User: The target is a thioredoxin from the archaeon Salinigranum, one of the small proteins that reduce disulfide bonds in other proteins through a pair of active-site cysteines.
Target sequence: MSVRLKDFYADWCGPCKQQDAILEDIVAEWGDDLELEKVDVDEKQDVANEYQVRSLPTLVVENEEGVVDRFVGVTQREDIEAALSEASA
The binder is a helical minibinder of 85 residues.
Starting design: SELRRMVEELIEYLEAQAEAGDVDVERVASKMRDVFSYAPGDLLLFLVLGNLADWLQIRKRDGASVEELKEQVREIIAKLKELLQ

Structure prediction before any mutation:
């Protein structure tokens, strides 16, 4: 099952930079098994509203069936990978 | 509108802080939060005011210099002015 990770961020969001570093490691390891979609809230406010994003960073894990998990605030690799594994099963 | 006026007044206050000898981070954050309580229908303004108030307080707690705090305040001013356009 294909897995998508939406990363809601903004250039003015300090904590988002920490989240980006964590995501780079995950993307490098998961490769083609993971689709990372970065959503800039300055440019895609309608998507942010659709997902009810009220704080940054926010991560949403999805598969073909819909949203599997969501995280608010800087989230560590272990928690993200657990959600990715669940979404891929 | 009342929200626009509140943001304009906030910008004036922030401009004075950027010119002052120090940044009163707690008062700045408080004024930003006062405005965002009136912004539920403007997602971007809500995110900017809330997240940047929190970030400023984190930067102060973590030992940012007065000059670093002033630069952060100037970035907040620039973003708020952009949103008013």
């Amino acid at each position: 099952m294909s897995v998508r990770l939406k990363d809601f961020y903004a250039d003015w969001c300090g904590p988002c930079k920490q989240q980006d570093a964590i995501l780079e490691d995950i993307v490098a390891e998961w490769g083609d098994d993971l689709e990372l979609e970065k959503v800039d809230v300055d440019e895609k406010q309608d998507v942010a509203n659709e997902y009810q994003v009220r704080s940054l960073p926010t991560l949403v894990v999805e598969n073909e069936e819909g949203v599997v998990d969501r995280f608010v605030g800087v989230t560590q690799r272990e928690d993200i990978e657990a959600a990715l594994s669940e979404a891929s099963a | 509108s009342e929200l626009r006026r509140m943001v304009e007044e906030l910008i004036e206050y922030l401009e004075a802080q950027a010119e002052a000898g120090d940044v009163d981070v707690e008062r700045v954050a408080s004024k930003m939060r006062d405005v965002f309580s009136y912004a539920p229908g403007d997602l971007l303004l809500f995110l900017v005011l809330g997240n940047l108030a929190d970030w400023l307080q984190i930067r102060k707690r973590d030992g940012a210099s007065v000059e670093e705090l002033k630069e952060q305040v100037r970035e907040i001013i620039a973003k708020l002015k952009e949103l008013l356009q």
Which part of the target does it cover?

Advisor: It covers the active-site face. Target residues Trp12 and Cys13 lie in a loop that runs into a helix at Gly14 and Pro15. Around them are Val41 and Asp42, a helix carrying Gln45, Ala48 and Asn49, and a loop from Val53 to Leu56. The site is thus largely greasy, with a negative charge at Asp42, a positive one at Arg54, and exposed backbone. The binder meets it mostly with helix 3, helped by Lys79 on helix 4. Both the contacts and the binding effects described here are computed, by scoring interfaces that a model generated; nothing was measured.

User: Take a first variant with three substitutions on helix 3: Leu43Tyr, Leu47Asp and Trp55Leu. How does it compare with the starting design, the incumbent?

Advisor: It is predicted to be strongly damaging, so the starting design stays. There, Leu43 rests on the target's Ala48, Asn49 and Arg54, Leu47 reaches Trp12, Val41, Arg54 and Ser55, and Trp55 covers Gly14 and Pro15. The model finds no dependable placement for the variant, so its new contacts can't be read. A charged Asp47 facing Trp12 and Val41 is a plausible problem, but the trio can't be untangled.

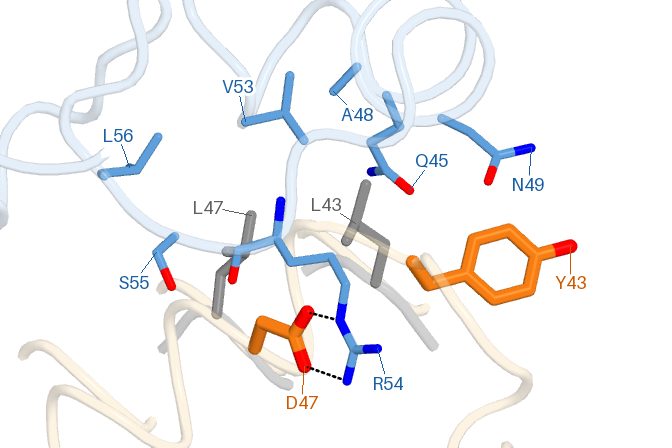
Leu43Tyr and Leu47Asp, with the old side chains gray, the new ones orange, and target residues Gln45, Ala48, Asn49, Val53, Arg54, Ser55 and Leu56 blue. Here and below, any dashes link polar atoms that lie close in one sampled model; a bond that most other predictions lack is treated as absent in the text.

User: Next, Glu2Met on helix 1 together with Asn51Glu and Leu52Ile on helix 3. What happens?

Advisor: This variant is predicted to destabilize the complex severely, and the incumbent is unchanged. Glu2 has no lasting contact with the target. Asn51 uses its side chain to hydrogen-bond the backbone of the target's Leu56 and also rests on that residue, while Leu52 sits against Trp12. The variant's pose is too uncertain to show what replaces these contacts. Glu51 puts a negative charge where a neutral side chain was, which may hurt, but no single substitution can be blamed.

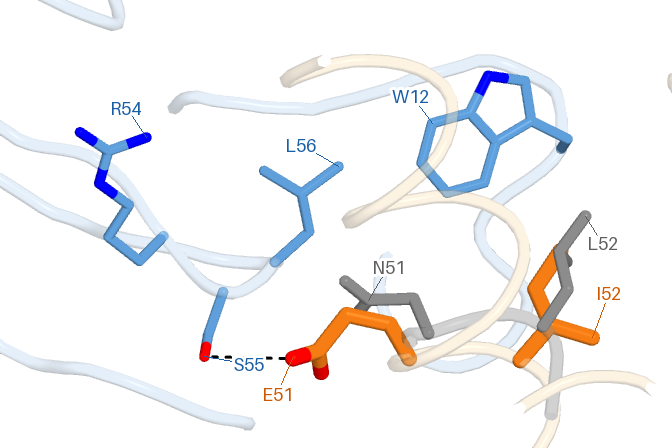
Asn51Glu and Leu52Ile beside target residues Trp12, Arg54, Ser55 and Leu56.

User: What about position 51 alone, with Asn51Tyr?

Advisor: Strongly damaging, by prediction; Asn51 is kept. With one substitution, the result belongs to this position. Asparagine is small and hydrogen-bonds the backbone of the target's Leu56. Tyrosine is far bulkier, and probably doesn't fit the same space, though the model gives no reliable view of where it goes.

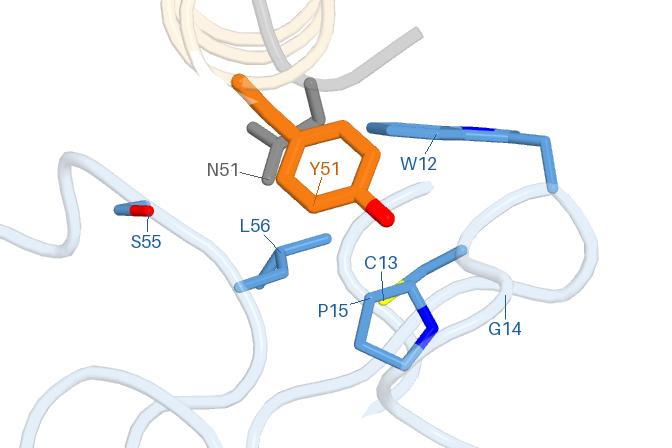
Asn51Tyr near target residues Trp12, Cys13, Gly14, Pro15, Ser55 and Leu56.

User: Moving to helix 4, consider Lys79Arg. Both side chains are positive, so does the swap matter?

Advisor: It does: the variant is predicted to be damaging, though less drastically than Asn51Tyr, and the incumbent stands. Lys79 lies along the target's Trp12 and forms a salt bridge with Asp42. Arginine keeps the charge, so charge alone doesn't seem to be enough. Its larger, flatter end group may suit this spot less well, but its modelled position is too unsure to confirm that.

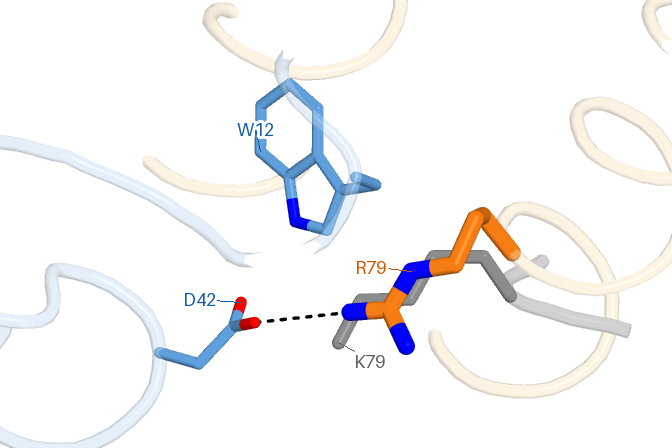
Lys79Arg beside target residues Trp12 and Asp42.

User: Back on helix 3, what does Val48Asp do?

Advisor: It is predicted to destabilize the complex strongly, leaving the incumbent in place. Val48 is a small greasy residue resting on the target's Trp12. Aspartate is charged, and a charge pressed towards that aromatic surface is likely to be unfavorable. No trustworthy pose emerges for the new side chain.

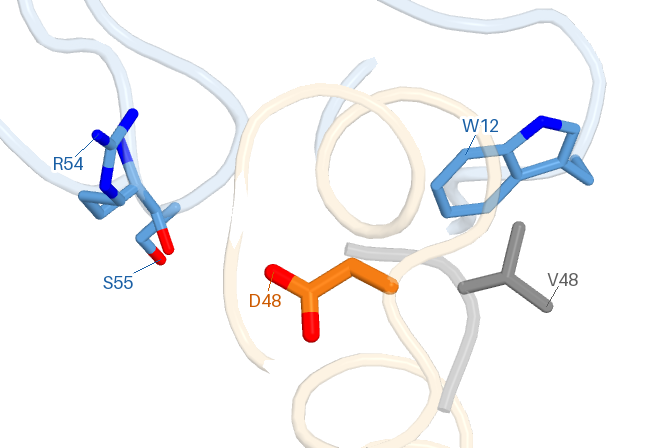
Val48Asp, with the variant laid onto the earlier design's pose, near target residues Trp12, Arg54 and Ser55.

User: And Val48Ile, which stays greasy?

Advisor: This one is also predicted to be damaging, but by a smaller margin than aspartate, and valine remains. Isoleucine is only slightly larger and just as nonpolar, so greasiness by itself doesn't secure this position against Trp12. The contacts don't explain the loss, since the variant's placement is unsettled.

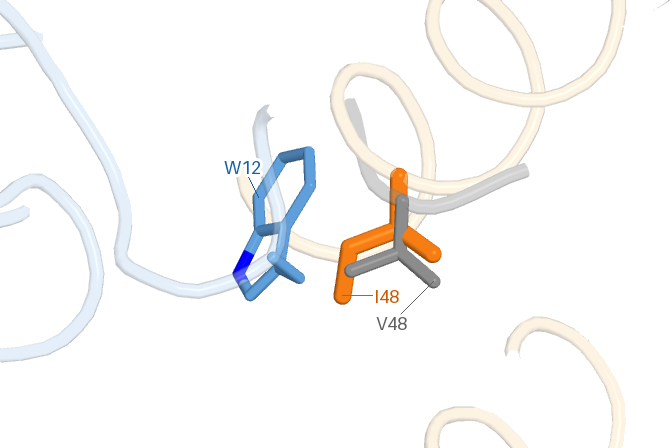
Val48Ile beside target residue Trp12.

User: How does Leu43Met fare, again as a single substitution?

Advisor: Badly: it is predicted to be strongly damaging, and Leu43 stays. The leucine sits on the target's Ala48, Asn49 and Arg54. Methionine is similar in size and also nonpolar, so the scale of the penalty is surprising. With no firm pose for Met43, the contacts offer no explanation.

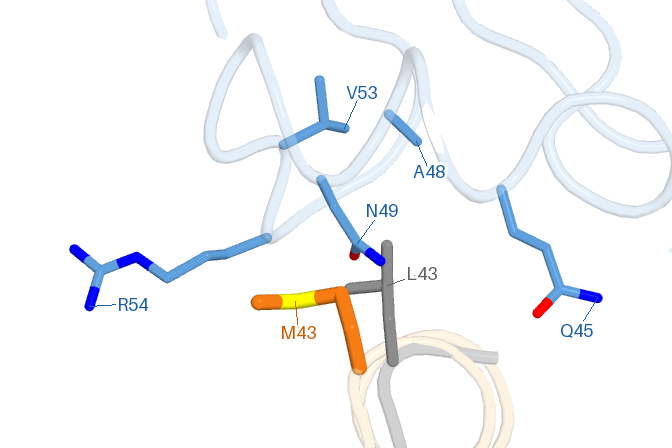
Leu43Met near target residues Gln45, Ala48, Asn49, Val53 and Arg54.

User: Now Leu52Gln, where a nonpolar residue facing Trp12 becomes polar. What is its effect?

Advisor: It is predicted to be advantageous, and the variant becomes the new incumbent. Leu52 simply rests on the target's Trp12, whereas the side chain of Gln52 hydrogen-bonds that residue's backbone. The gain plausibly comes from giving exposed backbone a polar partner.

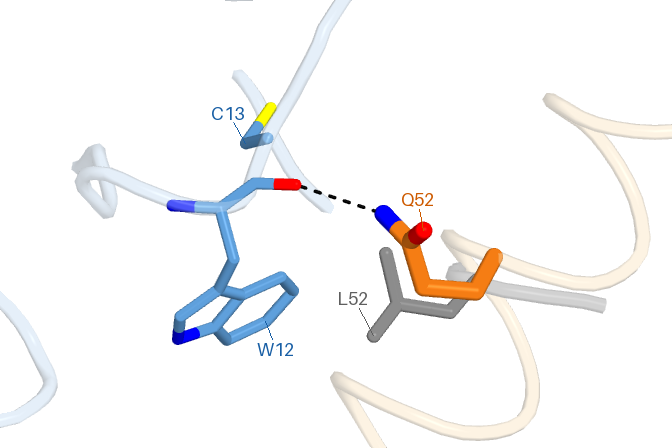
Leu52Gln beside target residues Trp12 and Cys13.

User: With Gln52 now in the incumbent, what does Gln52Arg do?

Advisor: It is predicted to be strongly damaging, so Gln52 is retained. Arginine is polar too, but it is longer and positively charged, and either feature could upset the hydrogen bond to the backbone of Trp12. The model doesn't place Arg52 clearly enough to tell which.

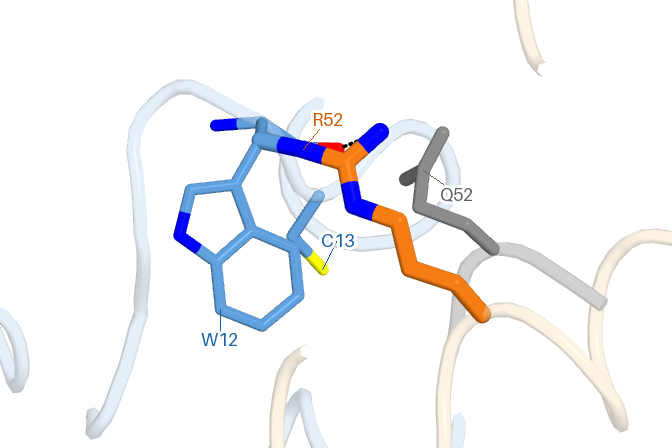
Gln52Arg near target residues Trp12 and Cys13.

User: What of Met32Leu, on helix 2?

Advisor: The variant is predicted to be damaging, and the incumbent holds. Neither methionine nor leucine has a lasting contact with the target here, so the interface doesn't explain the result. An effect on the binder's own packing is possible, but that is a guess.

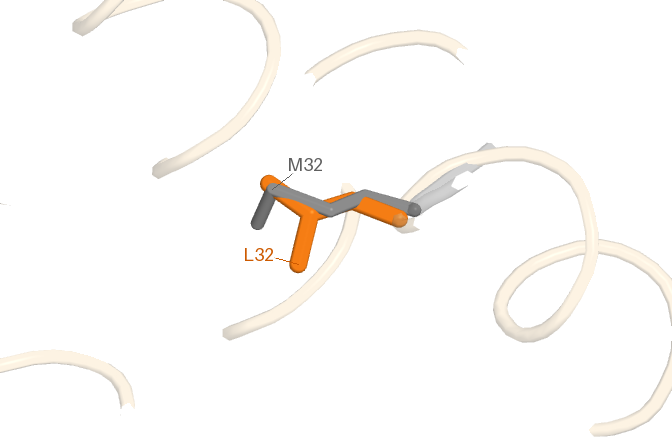
Met32Leu, with no target residue close enough to be drawn.

User: Lys79 comes up again, this time as Lys79Asn. What is the outcome?

Advisor: A strong destabilization of the complex is predicted, worse than with arginine, and Lys79 stays. In the incumbent, the lysine still lies on Trp12 and pairs with the target's Asp42. Asparagine is shorter and uncharged, so it can't form that salt bridge, which is the likely cost. Its pose is not well defined.

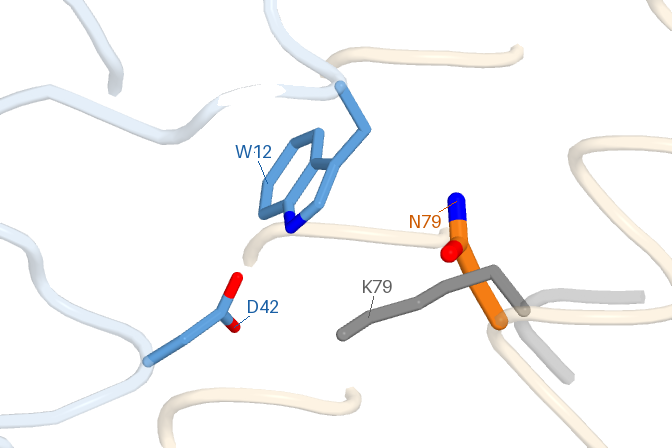
Lys79Asn beside target residues Trp12 and Asp42.

User: A triple variant follows: Val48Tyr, Asn51Trp and Lys79Met. How does it do?

Advisor: It is predicted to be strongly damaging, and the incumbent is untouched. In that design Val48 and Lys79 both rest on Trp12, Lys79 also pairs with Asp42, and Asn51 now sits against Trp12 and Cys13. Met79 removes the positive charge opposite Asp42, a probable contributor, but the share of each substitution is unknown, and no clear pose is available.

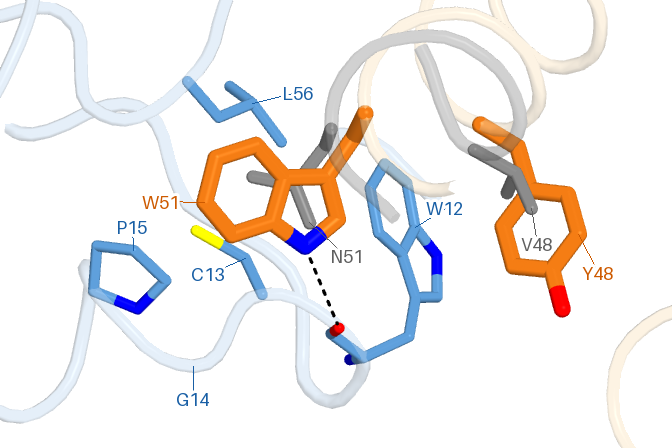
Val48Tyr and Asn51Trp near target residues Trp12, Cys13, Gly14, Pro15 and Leu56.

User: Another triple, all on helix 3: Leu43Phe, Leu44Met and Leu47Glu?

Advisor: Strongly damaging again, by prediction, with no change of incumbent. Here Leu43 touches the target's Ala48, Leu44 lies over Val41, Asp42 and Gln45, and Leu47 reaches Trp12, Val41, Arg54 and Ser55. Glu47 would bring a charge to a mostly greasy patch, a likely difficulty, though the three can't be separated and the new contacts are unclear.

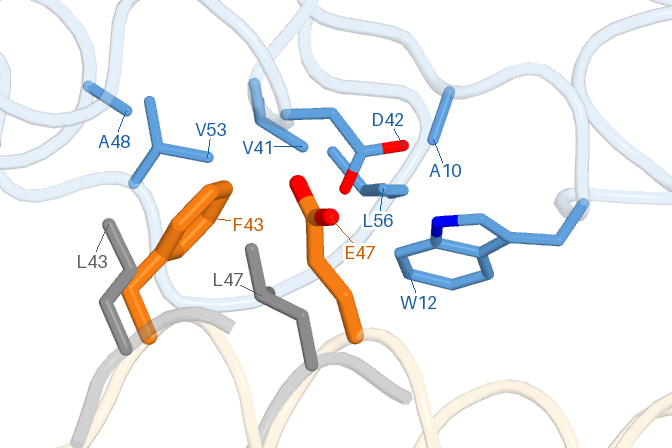
Leu43Phe and Leu47Glu, with the variant laid onto the earlier design's pose, near target residues Ala10, Trp12, Val41, Asp42, Ala48, Val53 and Leu56.

User: Then Leu10Phe on helix 1 with Leu44Ile and Val48Tyr on helix 3?

Advisor: This combination is predicted to be tolerated, roughly level with the incumbent, which therefore stays. Position 10 has no lasting target contact before or after. Ile44 keeps Val41 and Gln45 but loses Asp42, while Tyr48 still rests on Trp12, as an aromatic residue plausibly can. Elsewhere, Leu47 and Lys79 both let go of Trp12, and the Lys79 salt bridge to Asp42 disappears. Why these losses cost so little overall is not clear from the contacts.

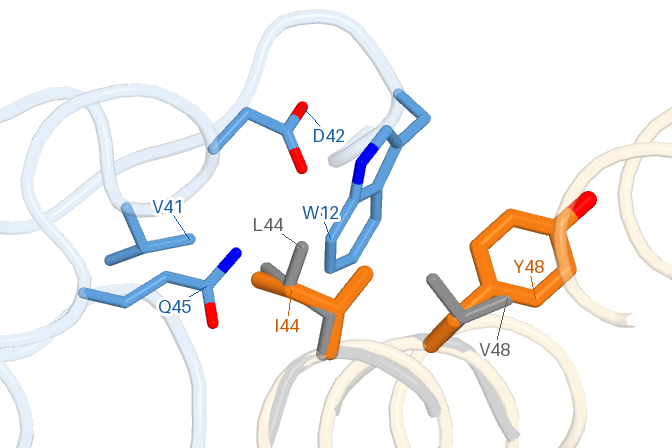
Leu44Ile and Val48Tyr beside target residues Trp12, Val41, Asp42 and Gln45.

User: Consider Pro40Ser, in the loop before helix 3. What does it change?

Advisor: The variant is predicted to stabilize the complex, and it takes over as incumbent, carrying Ser40 along with Gln52. Pro40 makes only a marginal contact with the target's Arg54, and Ser40 shows no steady one. The contacts therefore don't account for the gain.

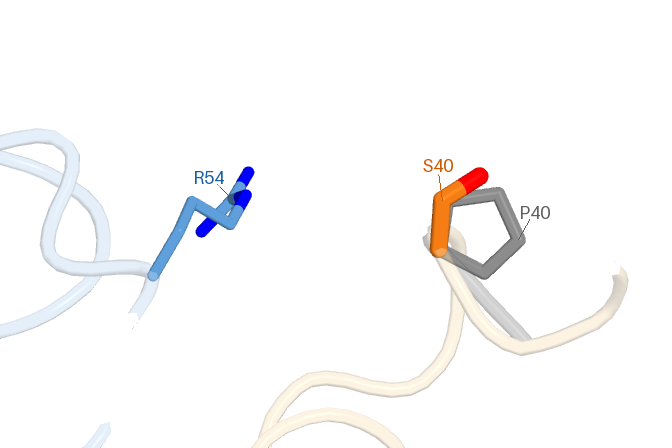
Pro40Ser near target residue Arg54.

User: On that incumbent, what does Asn51Gln do?

Advisor: It is predicted to be damaging, so Asn51 remains. Glutamine still rests on the target's Trp12 and Cys13, but the side-chain hydrogen bond to the backbone of Leu56 is gone. That loss is the likeliest reason, and it comes with a side chain only slightly longer.

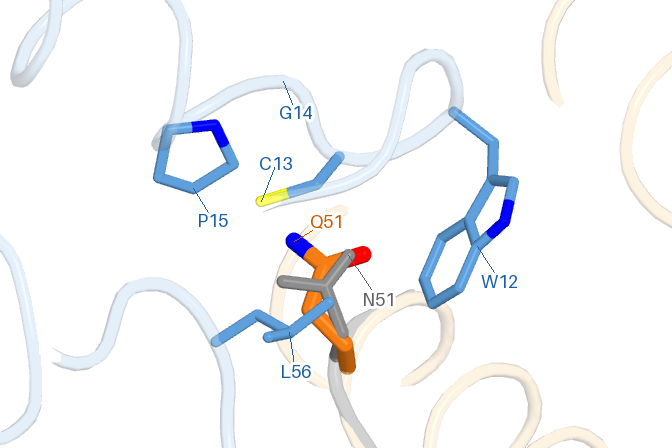
Asn51Gln near target residues Trp12, Cys13, Gly14, Pro15 and Leu56.

User: Now three together: Glu2Met on helix 1, with Phe36His and Tyr38Lys on helix 2. What is the effect?

Advisor: The set is predicted to be advantageous, and all three enter the incumbent. None of these positions has a steady target contact, before or after. At the interface, Leu43 gains Asn49, while Leu47 loses Trp12 and Asn51 loses its hydrogen bond to Leu56, so that bond is evidently not indispensable. These mixed shifts don't explain the benefit, and it can't be assigned to any one substitution.

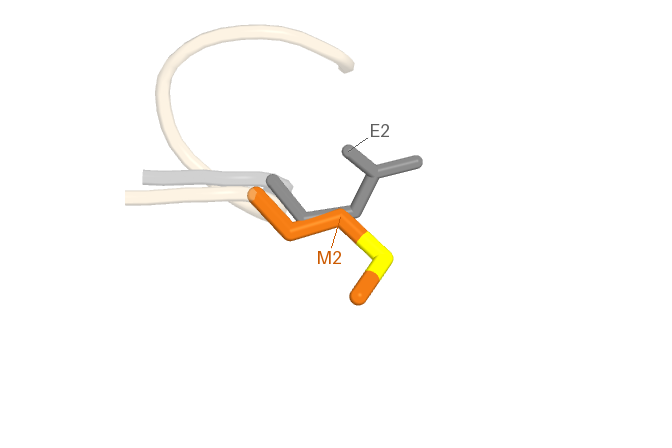
Glu2Met, with no target residue close enough to be drawn.

User: And Gln52Ser, made on this newest incumbent?

Advisor: It is predicted to be damaging, and Gln52 is kept. The glutamine both hydrogen-bonds the backbone of Trp12 and rests on that residue; Ser52 has no steady contact, probably because it is too short. Leu47 regains Trp12 and Asn51 regains Leu56, but Leu43 loses Asn49 and Asn51 loses Cys13. The regained contacts don't offset the loss.

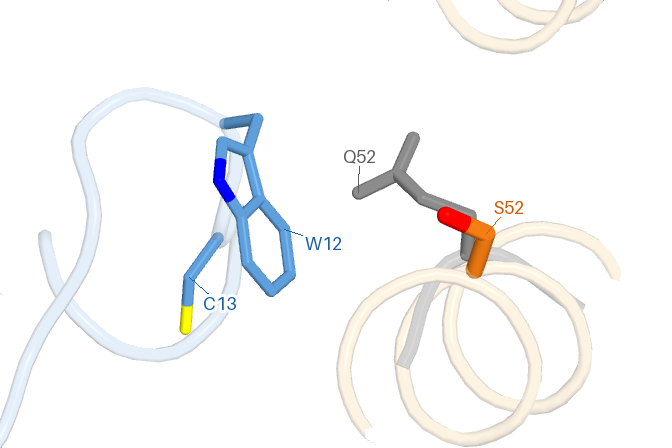
Gln52Ser beside target residues Trp12 and Cys13.

User: Which design stands as the best overall?

Advisor: It is the incumbent just described, which differs from the start by Glu2Met, Phe36His, Tyr38Lys, Pro40Ser and Leu52Gln. It is predicted to bind far better than the starting design, with a confidently modelled interface. In this model the backbone of Ser40 hydrogen-bonds the target's Arg54.
Final design: SMLRRMVEELIEYLEAQAEAGDVDVERVASKMRDVHSKASGDLLLFLVLGNQADWLQIRKRDGASVEELKEQVREIIAKLKELLQ

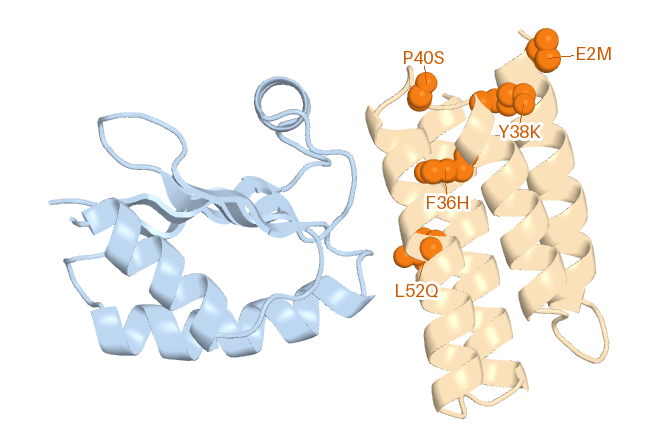
The whole final complex, with the target pale blue, the binder pale orange, and the side chains that differ from the start shown as orange spheres.

User: What, then, does this target want from a binder?

Advisor: The predictions favor a mostly nonpolar helix across the active-site face, with a few well-placed polar groups. Leucine is favored at 43, against Ala48 and Asn49; even methionine alone is costly there. Leucines at 44 and 47 cover Val41 and its neighbors. Isoleucine at 44 is tolerated within a trio, while acidic residues at 47 appear only in failing combinations, so avoiding them is sensible but not proven. Trp55 over Gly14 and Pro15 is also best kept, though its replacement was tested only in company. Phe46, resting on Arg54, was never varied.

Facing Trp12, position 48 favors valine. Aspartate is the one to avoid, isoleucine is also worse, and tyrosine gives mixed results in combinations. Position 51 favors compact, neutral asparagine over glutamine or bulky tyrosine. Position 52 favors glutamine, long enough to reach the backbone of Trp12 and uncharged; leucine, serine and arginine all fare worse. At 79, lysine is favored for its contact with Trp12 and its charge opposite Asp42, and arginine is not an equal substitute.

Away from these contacts, serine at 40 is favored over proline, and the changes at 2, 36 and 38 help as a group, for reasons the interface doesn't reveal. Met32 shows that a residue without target contacts can still matter to the prediction.